Q: Which surface does this antibody Fv cover on its target, a ribosomal L7Ae/L30e/S12e/Gadd45 family protein from Eubacteriales?

The target is: MLETLQEKPLKVGMKQVQRAVENGETSEVYLAEDADDFILHRLLELCKQRNIAAIKVPTMKELGQACGIDVGAAVACVVREN

The starting design is: VH: EVQLVESGGGLVQPKGSLKLSCAASGFTFSDYPMNWVRQAPGKGLEWVARIFDKFFDYATYYADSVKDRFTISRDDSQSMLYLQMNNLKTEDTAMYYCVRDYDDIGGGDLGSYFAYWGQGTLVTVSA VL: DIQMTQSTSSLSASLGDRVTISCRASQDISNFLNWYQQKPDGTVKVLIYYANKLQSGVPSRFSGSGSGTDYSLTISNLEQEDIATYFCQQARSMRFTFGGGTKLEIK

Backbone model:
């Protein structure tokens, strides 16, 4: 799943993922397990409420690398295709 | 054109109270966590408090040195950040800065660094 | 809380020198470390984020390095405008902490 993530339309970062979830633009969200517990719990709650798949990744470094960025990422999402 | 303008600093006696304000412009204020950072005269920088945006239920975090005495709050409709400071001590004497986290659309979430700083407002706590 | 230590509180160097400022964390911060410059007028700006990423608009003579608990800011080819105090700051925890600062003077 992570190895194919860069092949999908992505949004990376707390603000982009938040907006995508609020606008109904995402089908799945990736969360780094070493991110802040409060951030993780809030996002997991939102995913549950919206029936969006929440996929856990061990570290922010790994999630950032899977998304093709130079920094770690706490969260990313796959954007629904047009 | 991000601008952060602090006000409300001044001279106050120990055990007194003071409320700081920060007027924000040039960005969508309601989208960003906001912080206060202070610097005592001749000393280093100290993070004081953080308030999240509405998505995170306006959650707040405080440095141990100010917990239970200071209250961070915000008014998204007016783009204002506040710091209510109670039971002030001489150790609270400092320049207080309003700061915004960096969040670049398309960038990583771990840009929790203070990219935008106000000019500061001076608080002096003296008997 | 994570303690950040800058063991050198002040430094004096000549124009054109290469200067290294050190910062140590009390625990592993996994490169969640930022560097700030505070000019004598009090103006603060970020130079480096995520240990080694250069903020937009910052001259390339500034660079960051390190991992784990030990980090460094290097200024090559020192210029007059680099007179400032430099602070490291960890962002591993949302209870952010700064180092004590290193004041740089040019002589």
């Amino acid at each position: 799943m992570l190895e194919t993530l860069q092949e999908k339309p992505l949004k990376v970062g707390m603000k982009q993922v938040q907006r995508a979830v609020e606008n109904g633009e995402t089908s799945e969200v990736y969360l780094a397990e070493d991110a802040d517990d409060f951030i993780l719990h809030r996002l997991l709650e939102l995913c549950k409420q919206r029936n969006i798949a929440a996929i856990k990744v061990p570290t922010m470094k790994e999630l950032g690398q899977a998304c093709g960025i130079d920094v770690g990422a706490a969260v990313a999402c796959v954007v629904r295709e047009n | 054109e991000v601008q952060l303008v602090e006000s409300g600093g001044g001279l106050v006696q120990p055990k007194g109270s003071l409320k700081l304000s920060c007027a924000a412009s040039g960005f969508t204020f309601s989208d960003y966590p906001m912080n206060w950072v202070r610097q005592a005269p001749g000393k280093g920088l100290e993070w004081v408090a953080r308030i999240f945006d509405k998505f995170f239920d306006y959650a707040t975090y405080y440095a141990d040195s100010v917990k239970d005495r200071f209250t961070i709050s915000r008014d998204d409709s007016q783009s204002m950040l506040y710091l209510q400071m109670n039971n002030l001590k001489t150790e609270d004497t400092a320049m207080y800065y309003c700061v915004r986290d960096y969040d670049d659309i398309g960038g990583g979430d771990l840009g929790s660094y203070f990219a935008y700083w106000g000019q500061g407002t001076l608080v002096t706590v003296s008997a | 809380d994570i303690q950040m230590t800058q063991s050198t509180s002040s430094l004096s160097a000549s124009l054109g020198d290469r200067v290294t400022i050190s910062c140590r964390a009390s625990q592993d911060i996994s490169n969640f470390l930022n560097w700030y410059q505070q000019k004598p007028d009090g103006t603060v700006k970020v130079l480096i984020y995520y240990a080694n990423k250069l903020q937009s608009g910052v001259p390339s003579r500034f660079s960051g390095s390190g991992s784990g608990t030990d980090y460094s800011l290097t200024i090559s080819n020192l210029e007059q405008e680099d007179i400032a105090t430099y602070f490291c700051q960890q962002a591993r925890s949302m209870r952010f902490t700064f180092g004590g600062g290193t004041k740089l003077e040019i002589k």

A: It covers a helical face and the neighbouring loops. Heavy-chain aspartates pair with Lys15, Arg19 and Arg42, and phenylalanines lie against a largely hydrophobic patch including Met14, Phe38 and Leu46. The light chain reaches Asp34, Met60 and Val71. Binder residues carry H: or L:, target residues have no prefix, and numbering is sequential along each chain. All structures and outcomes here are computed predictions, untested by experiment.

Q: H:Phe55 rests against Gln18, Leu43 and Leu46, and its backbone hydrogen-bonds to Arg42. What does H:F55Y do?

A: The variant scores far below the starting design and cannot be placed reliably on the target. The added hydroxyl may suit this leucine-lined spot poorly.

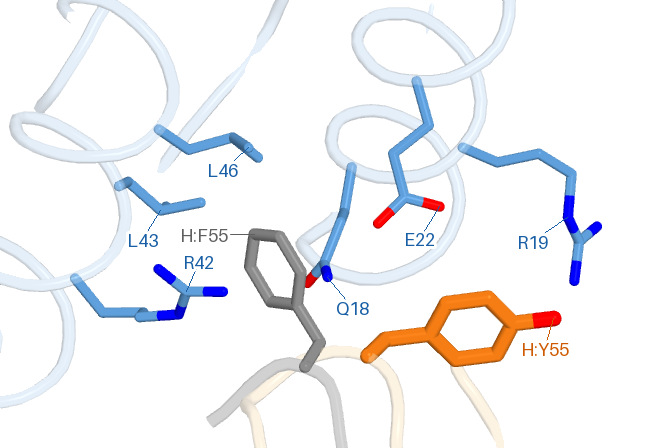
H:F55Y is shown near Gln18, Arg42, Leu43 and Leu46, with the old side chain gray, the new one orange and target residues blue. These views use one predicted model apiece and draw its polar contacts as dashes; the description keeps to bonds found in a majority of the models.

Q: H:Asp109, in CDR-H3, touches Ala74. How does H:D109Q fare?

A: It scores above the start and becomes the working design. The glutamine lies against Ile69, and L:Met94 gains Phe38, although H:Asp57 loses its salt bridge to Arg42. A neutral amide is probably easier than a charge to hold beside this hydrophobic loop.

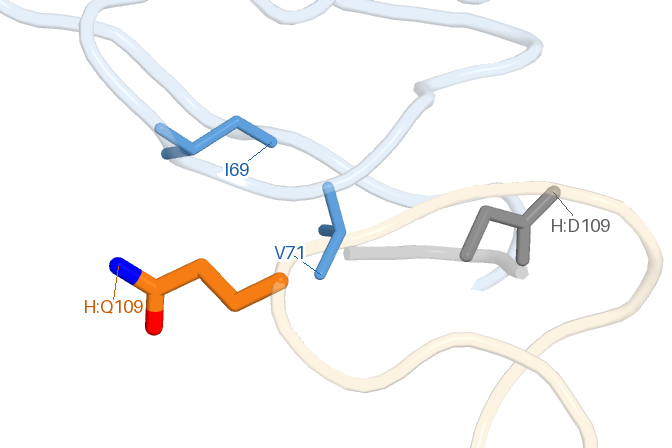
H:D109Q is shown with Ile69 and Val71, the old binder overlaid on the new pose.

Q: H:Phe55 now contacts Met14, Gln18, Arg42 and Leu46, while H:Gly106 shares a backbone hydrogen bond with Ala74. What about H:F55Y with H:G106S?

A: The pair is inferior by the score. The tyrosine engages only Gln18, the serine grazes Ile69 and Val71 without the Ala74 bond, and H:Asp53 loses its salt bridge to Lys15. Either mutation could be responsible.

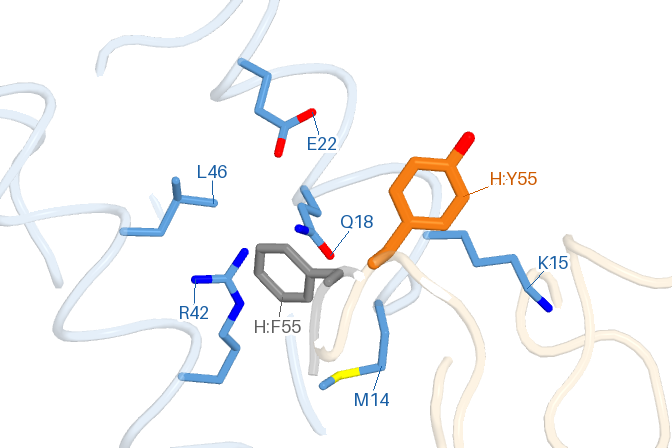
H:F55Y appears among Met14, Gln18, Arg42 and Leu46.

Q: And if H:F55Q alone replaces that ring beside Met14 and Leu46?

A: It scores below the working design. Glutamine hydrogen-bonds to Arg19 and the Lys15 backbone but leaves Met14 and Leu46, while H:Phe56 loses Phe38 and Ile39. The polar gains apparently fail to repay the lost hydrophobic packing.

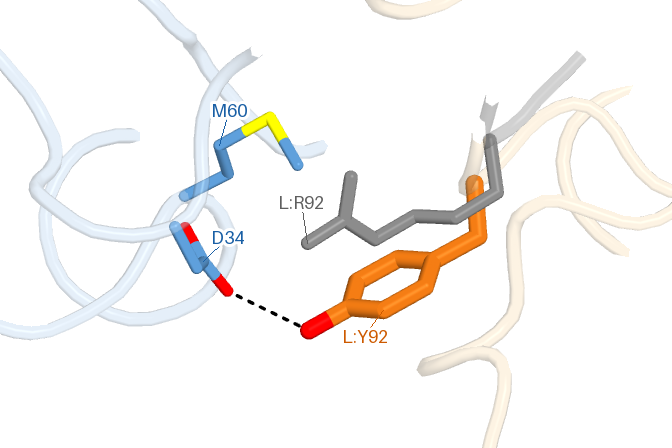
H:F55Q is shown with Lys15, Gln18 and Arg19, the old binder overlaid on the new pose.

Q: L:Arg92, in CDR-L3, hydrogen-bonds to the Asp34 backbone. What follows from L:R92Y?

A: It scores about level and is not kept. Tyrosine hydrogen-bonds to Asp34 and leans on Met60. Elsewhere, the H:Asp57 bridge to Arg42 returns as the H:Asp31 bridge to Arg19 goes, so gains and losses may cancel.

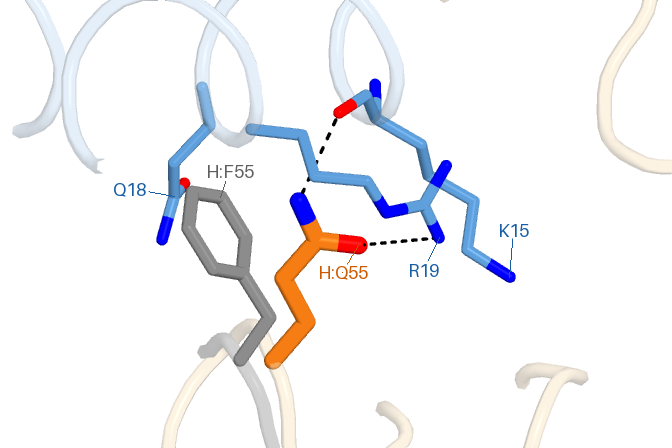
L:R92Y appears beside Asp34 and Met60.

Q: H:Phe52 sits against Phe38, and H:Gln109 against Ile69. What happens with H:F52R plus H:Q109D?

A: This variant is far inferior by the score, with no dependable pose. Since the start has H:Asp109 and still forms a modelled interface, suspicion falls on the arginine, which puts a charge where two aromatic rings meet.

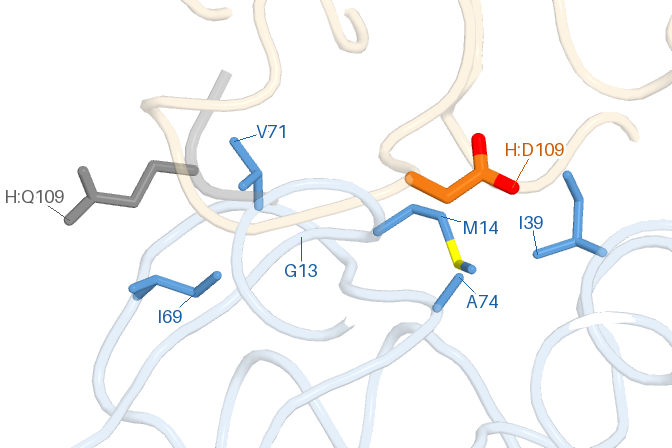
H:Q109D is shown near Ile69, Val71 and Ala74, the variant overlaid on the earlier pose.

Q: H:Gly107 only brushes Gly72 and Ala73. How does H:G107M compare?

A: The score is essentially unchanged, and glycine stays. Methionine skims the same residues, though H:Asp104 gains a hydrogen bond to the Gln16 backbone. The added side chain seems to find little to grip.

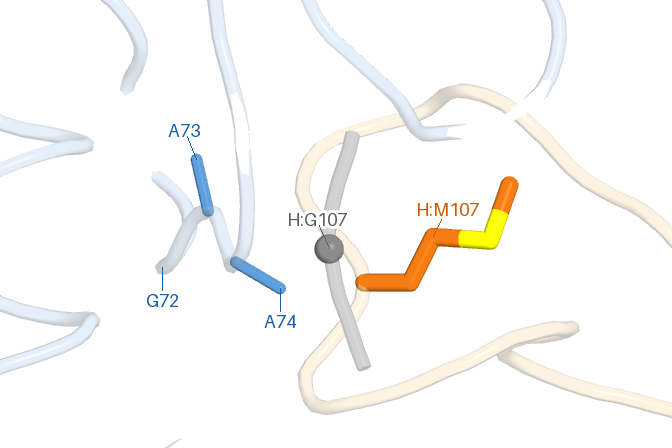
H:G107M appears beside Gly72, Ala73 and Ala74.

Q: L:Tyr50, in CDR-L2, lies along Asp70, Val71 and Gly72, hydrogen-bonding to the Gly72 backbone. What does L:Y50R give?

A: It scores below the working design. Arginine keeps only Val71, the pose shifts, L:Phe32 leaves Met60 and L:Lys53 leaves Asp70. A long, positive side chain may fit poorly here, despite the acid nearby.

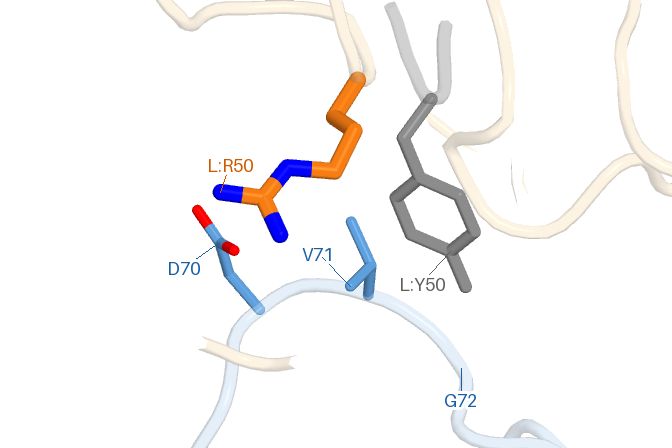
L:Y50R is drawn with Asp70, Val71 and Gly72.

Q: Back at H:Phe55, among Met14, Gln18, Arg42 and Leu46, what about H:F55W?

A: By the score, it is inferior. Tryptophan reaches Val21, Glu22 and Leu43 but stops packing against Met14 and Arg42. The larger ring probably sits less comfortably, even though it spreads further across the helices.

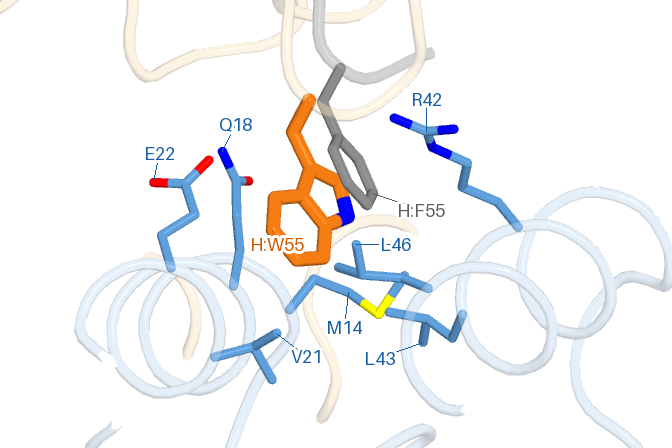
H:F55W appears among Met14, Gln18, Val21, Glu22, Arg42, Leu43 and Leu46.

Q: L:Phe32 touches Met60 and Gly72, and L:Tyr50 covers Asp70 through Gly72. How do L:F32L and L:Y50D do together?

A: They are superior by the score, and both enter the working design. Each new residue contacts Val71, and the leucine also meets Gly72. L:Asp28 gains a salt bridge to Lys61, L:Ser30 a backbone hydrogen bond with Gly72, and H:Tyr102 a contact with Lys15, while L:Lys53 loses its packing. Smaller side chains may let CDR-L1 settle closer, but neither mutation can be credited alone.

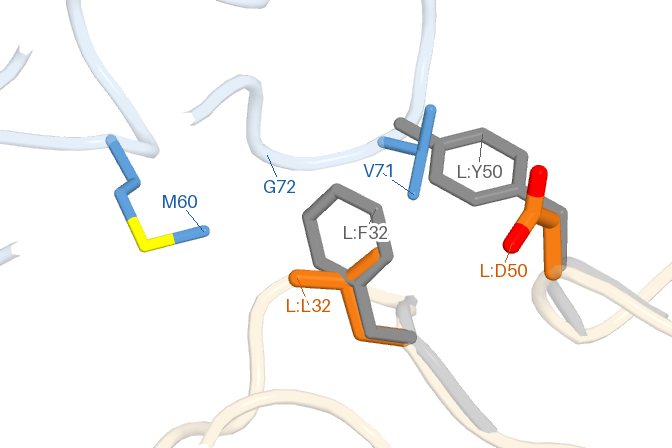
L:F32L and L:Y50D are shown with Met60, Val71 and Gly72, the old binder overlaid on the new pose.

Q: H:Asp53, in CDR-H2, forms a salt bridge with Lys15. What is the effect of H:D53Q?

A: The variant scores far below the new working design. Glutamine hydrogen-bonds to Gln18 instead, and H:Tyr102 also loses Lys15. This suggests that a neutral hydrogen bond cannot replace the charge pair.

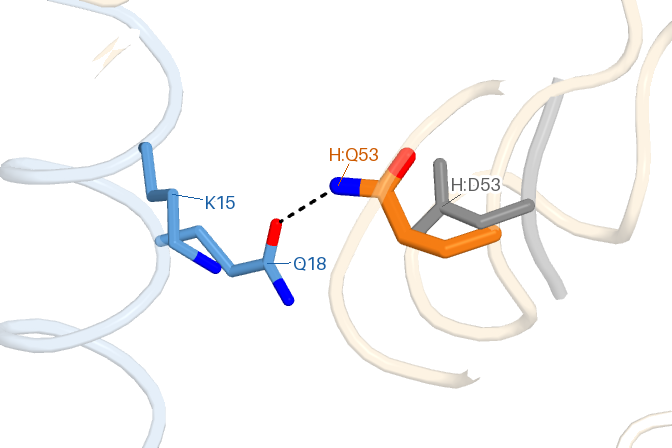
H:D53Q appears with Lys15 and Gln18.

Q: L:Asn31 contacts Asp70 and Val71, with a hydrogen bond to the Asp70 backbone. And L:N31K?

A: It is inferior by the score. Lysine retains only Val71 and forms no salt bridge with Asp70. The short amide likely has a geometry for bonding to the backbone that lysine lacks.

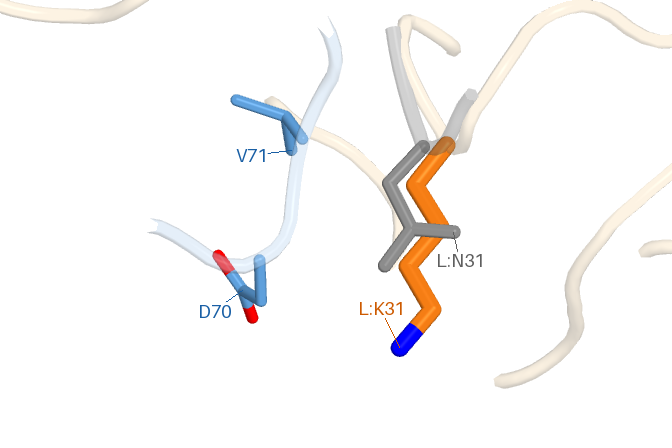
L:N31K is drawn beside Asp70 and Val71.

Q: H:Gly107 now has no lasting target contact, and L:Ser30 has its backbone bond with Gly72. What comes of H:G107I with L:S30R?

A: Together they score far below the working design, and no trustworthy pose emerges to explain why. A branched residue could strain CDR-H3, or arginine could be repelled by nearby Lys61.

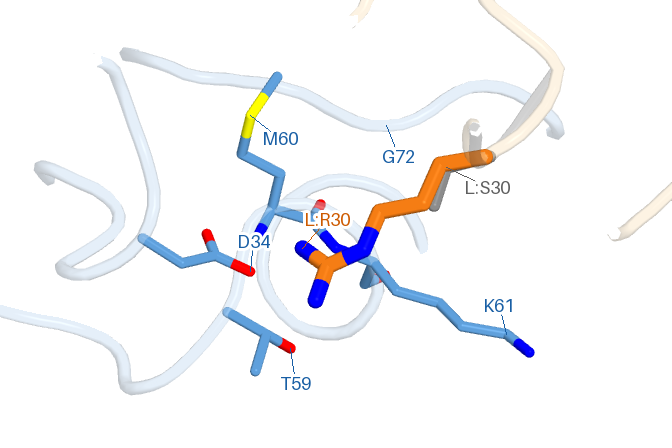
L:S30R is shown near Met60, Lys61 and Gly72, the variant overlaid on the earlier pose.

Q: With H:Phe52 on Phe38 and L:Ser30 on Gly72, what about H:F52L plus L:S30K?

A: That combination is far inferior by the score, and its placement is uncertain too. Losing the aromatic partner of Phe38 and adding positive charge near Lys61 are both plausible causes, which this variant cannot separate.

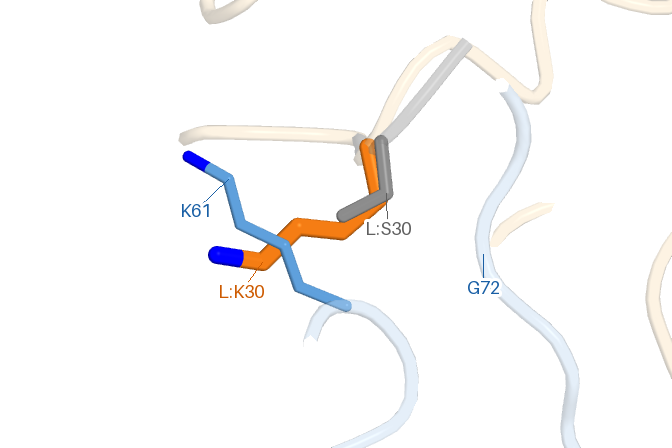
L:S30K is shown near Lys61 and Gly72, the variant overlaid on the earlier pose.

Q: What if H:D53S replaces the aspartate paired with Lys15?

A: It scores far below the working design. Serine makes no stable contact with the target. With both a longer and a shorter neutral residue faring badly, the negative charge is probably what matters.

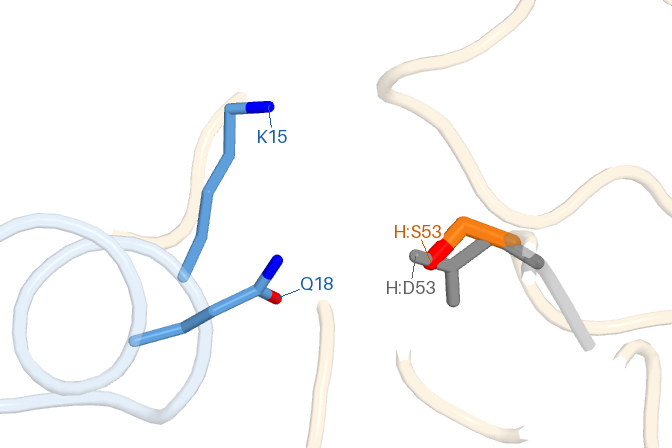
H:D53S appears with Lys15 and Gln18.

Q: L:Ser30 meets Gly72 through its backbone. How does L:S30F fare?

A: It scores above the working design and is carried forward. Phenylalanine keeps the backbone bond and nestles against Met60, Lys61 and Gly72. The pose shifts, taking H:Phe55 off Leu46 and onto Lys15 and Arg19. The ring plausibly helps by covering methionine and the hydrocarbon part of lysine.

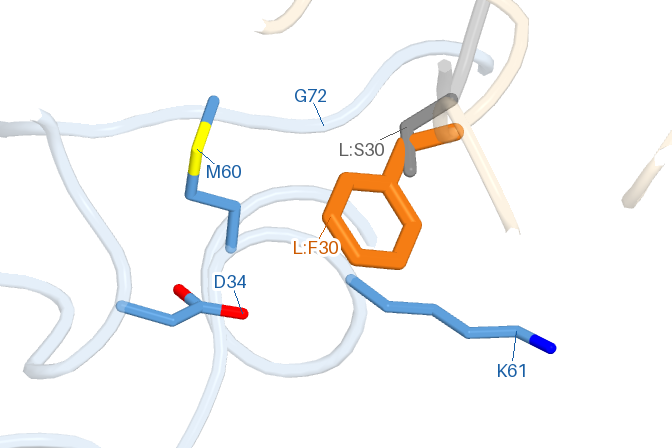
L:S30F is drawn with Asp34, Met60, Lys61 and Gly72.

Q: L:Arg92 now holds Asp34 by a salt bridge as well as a hydrogen bond to its backbone. What does L:R92N do?

A: By the score, it is far inferior. Asparagine loses Asp34 and merely grazes Met60, and the pose moves, with H:Phe55 and H:Phe56 leaving Lys15. It is probably too short to span a gap that arginine, and tyrosine in the earlier variant, can cross.

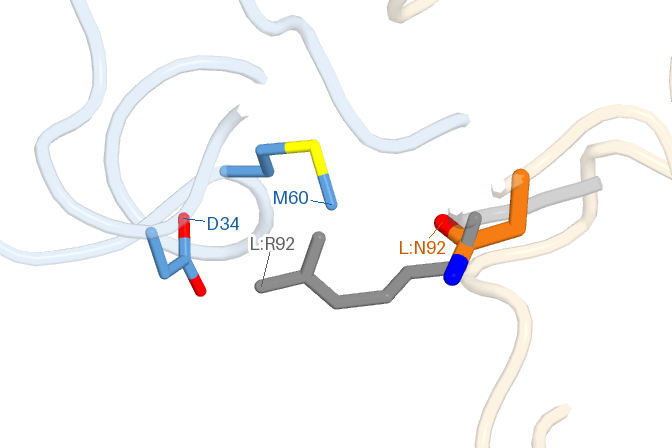
L:R92N appears beside Asp34 and Met60.

Q: Which design is best overall?

A: The one carrying H:D109Q, L:S30F, L:F32L and L:Y50D. It scores far above the start, though its interface is predicted with only moderate confidence.

Its sequence is: VH: EVQLVESGGGLVQPKGSLKLSCAASGFTFSDYPMNWVRQAPGKGLEWVARIFDKFFDYATYYADSVKDRFTISRDDSQSMLYLQMNNLKTEDTAMYYCVRDYDDIGGGQLGSYFAYWGQGTLVTVSA VL: DIQMTQSTSSLSASLGDRVTISCRASQDIFNLLNWYQQKPDGTVKVLIYDANKLQSGVPSRFSGSGSGTDYSLTISNLEQEDIATYFCQQARSMRFTFGGGTKLEIK

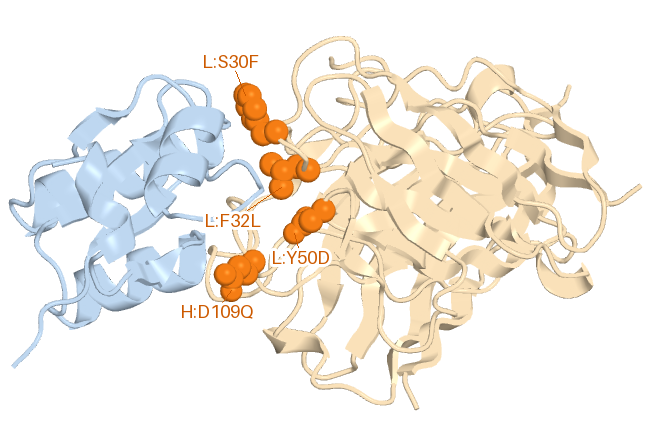
The whole final complex is shown with the target pale blue, the binder pale orange and the side chains that differ from the start as orange spheres.

Q: What does this target want from a binder?

A: On the helical face, the predictions favor an acid at H:53 for Lys15, and phenylalanine at H:55 over tyrosine, glutamine or tryptophan. H:Phe52 and H:Phe56 cover Phe38, while H:Asp104, H:Ile105 and H:Gly106 hydrogen-bond to the target backbone, though their individual worth is less certain. Near Ile69, neutral glutamine is preferred to aspartate at H:109.

In the light chain, they favor phenylalanine at L:30 against Met60 and Lys61, asparagine at L:31 for the Asp70 backbone, leucine at L:32 together with aspartate at L:50 beside Val71, and a hydrogen-bonding side chain at L:92 long enough to reach Asp34. They argue against neutralizing H:53, shortening L:92, or placing positive charges at H:52, L:31, L:50 and possibly L:30.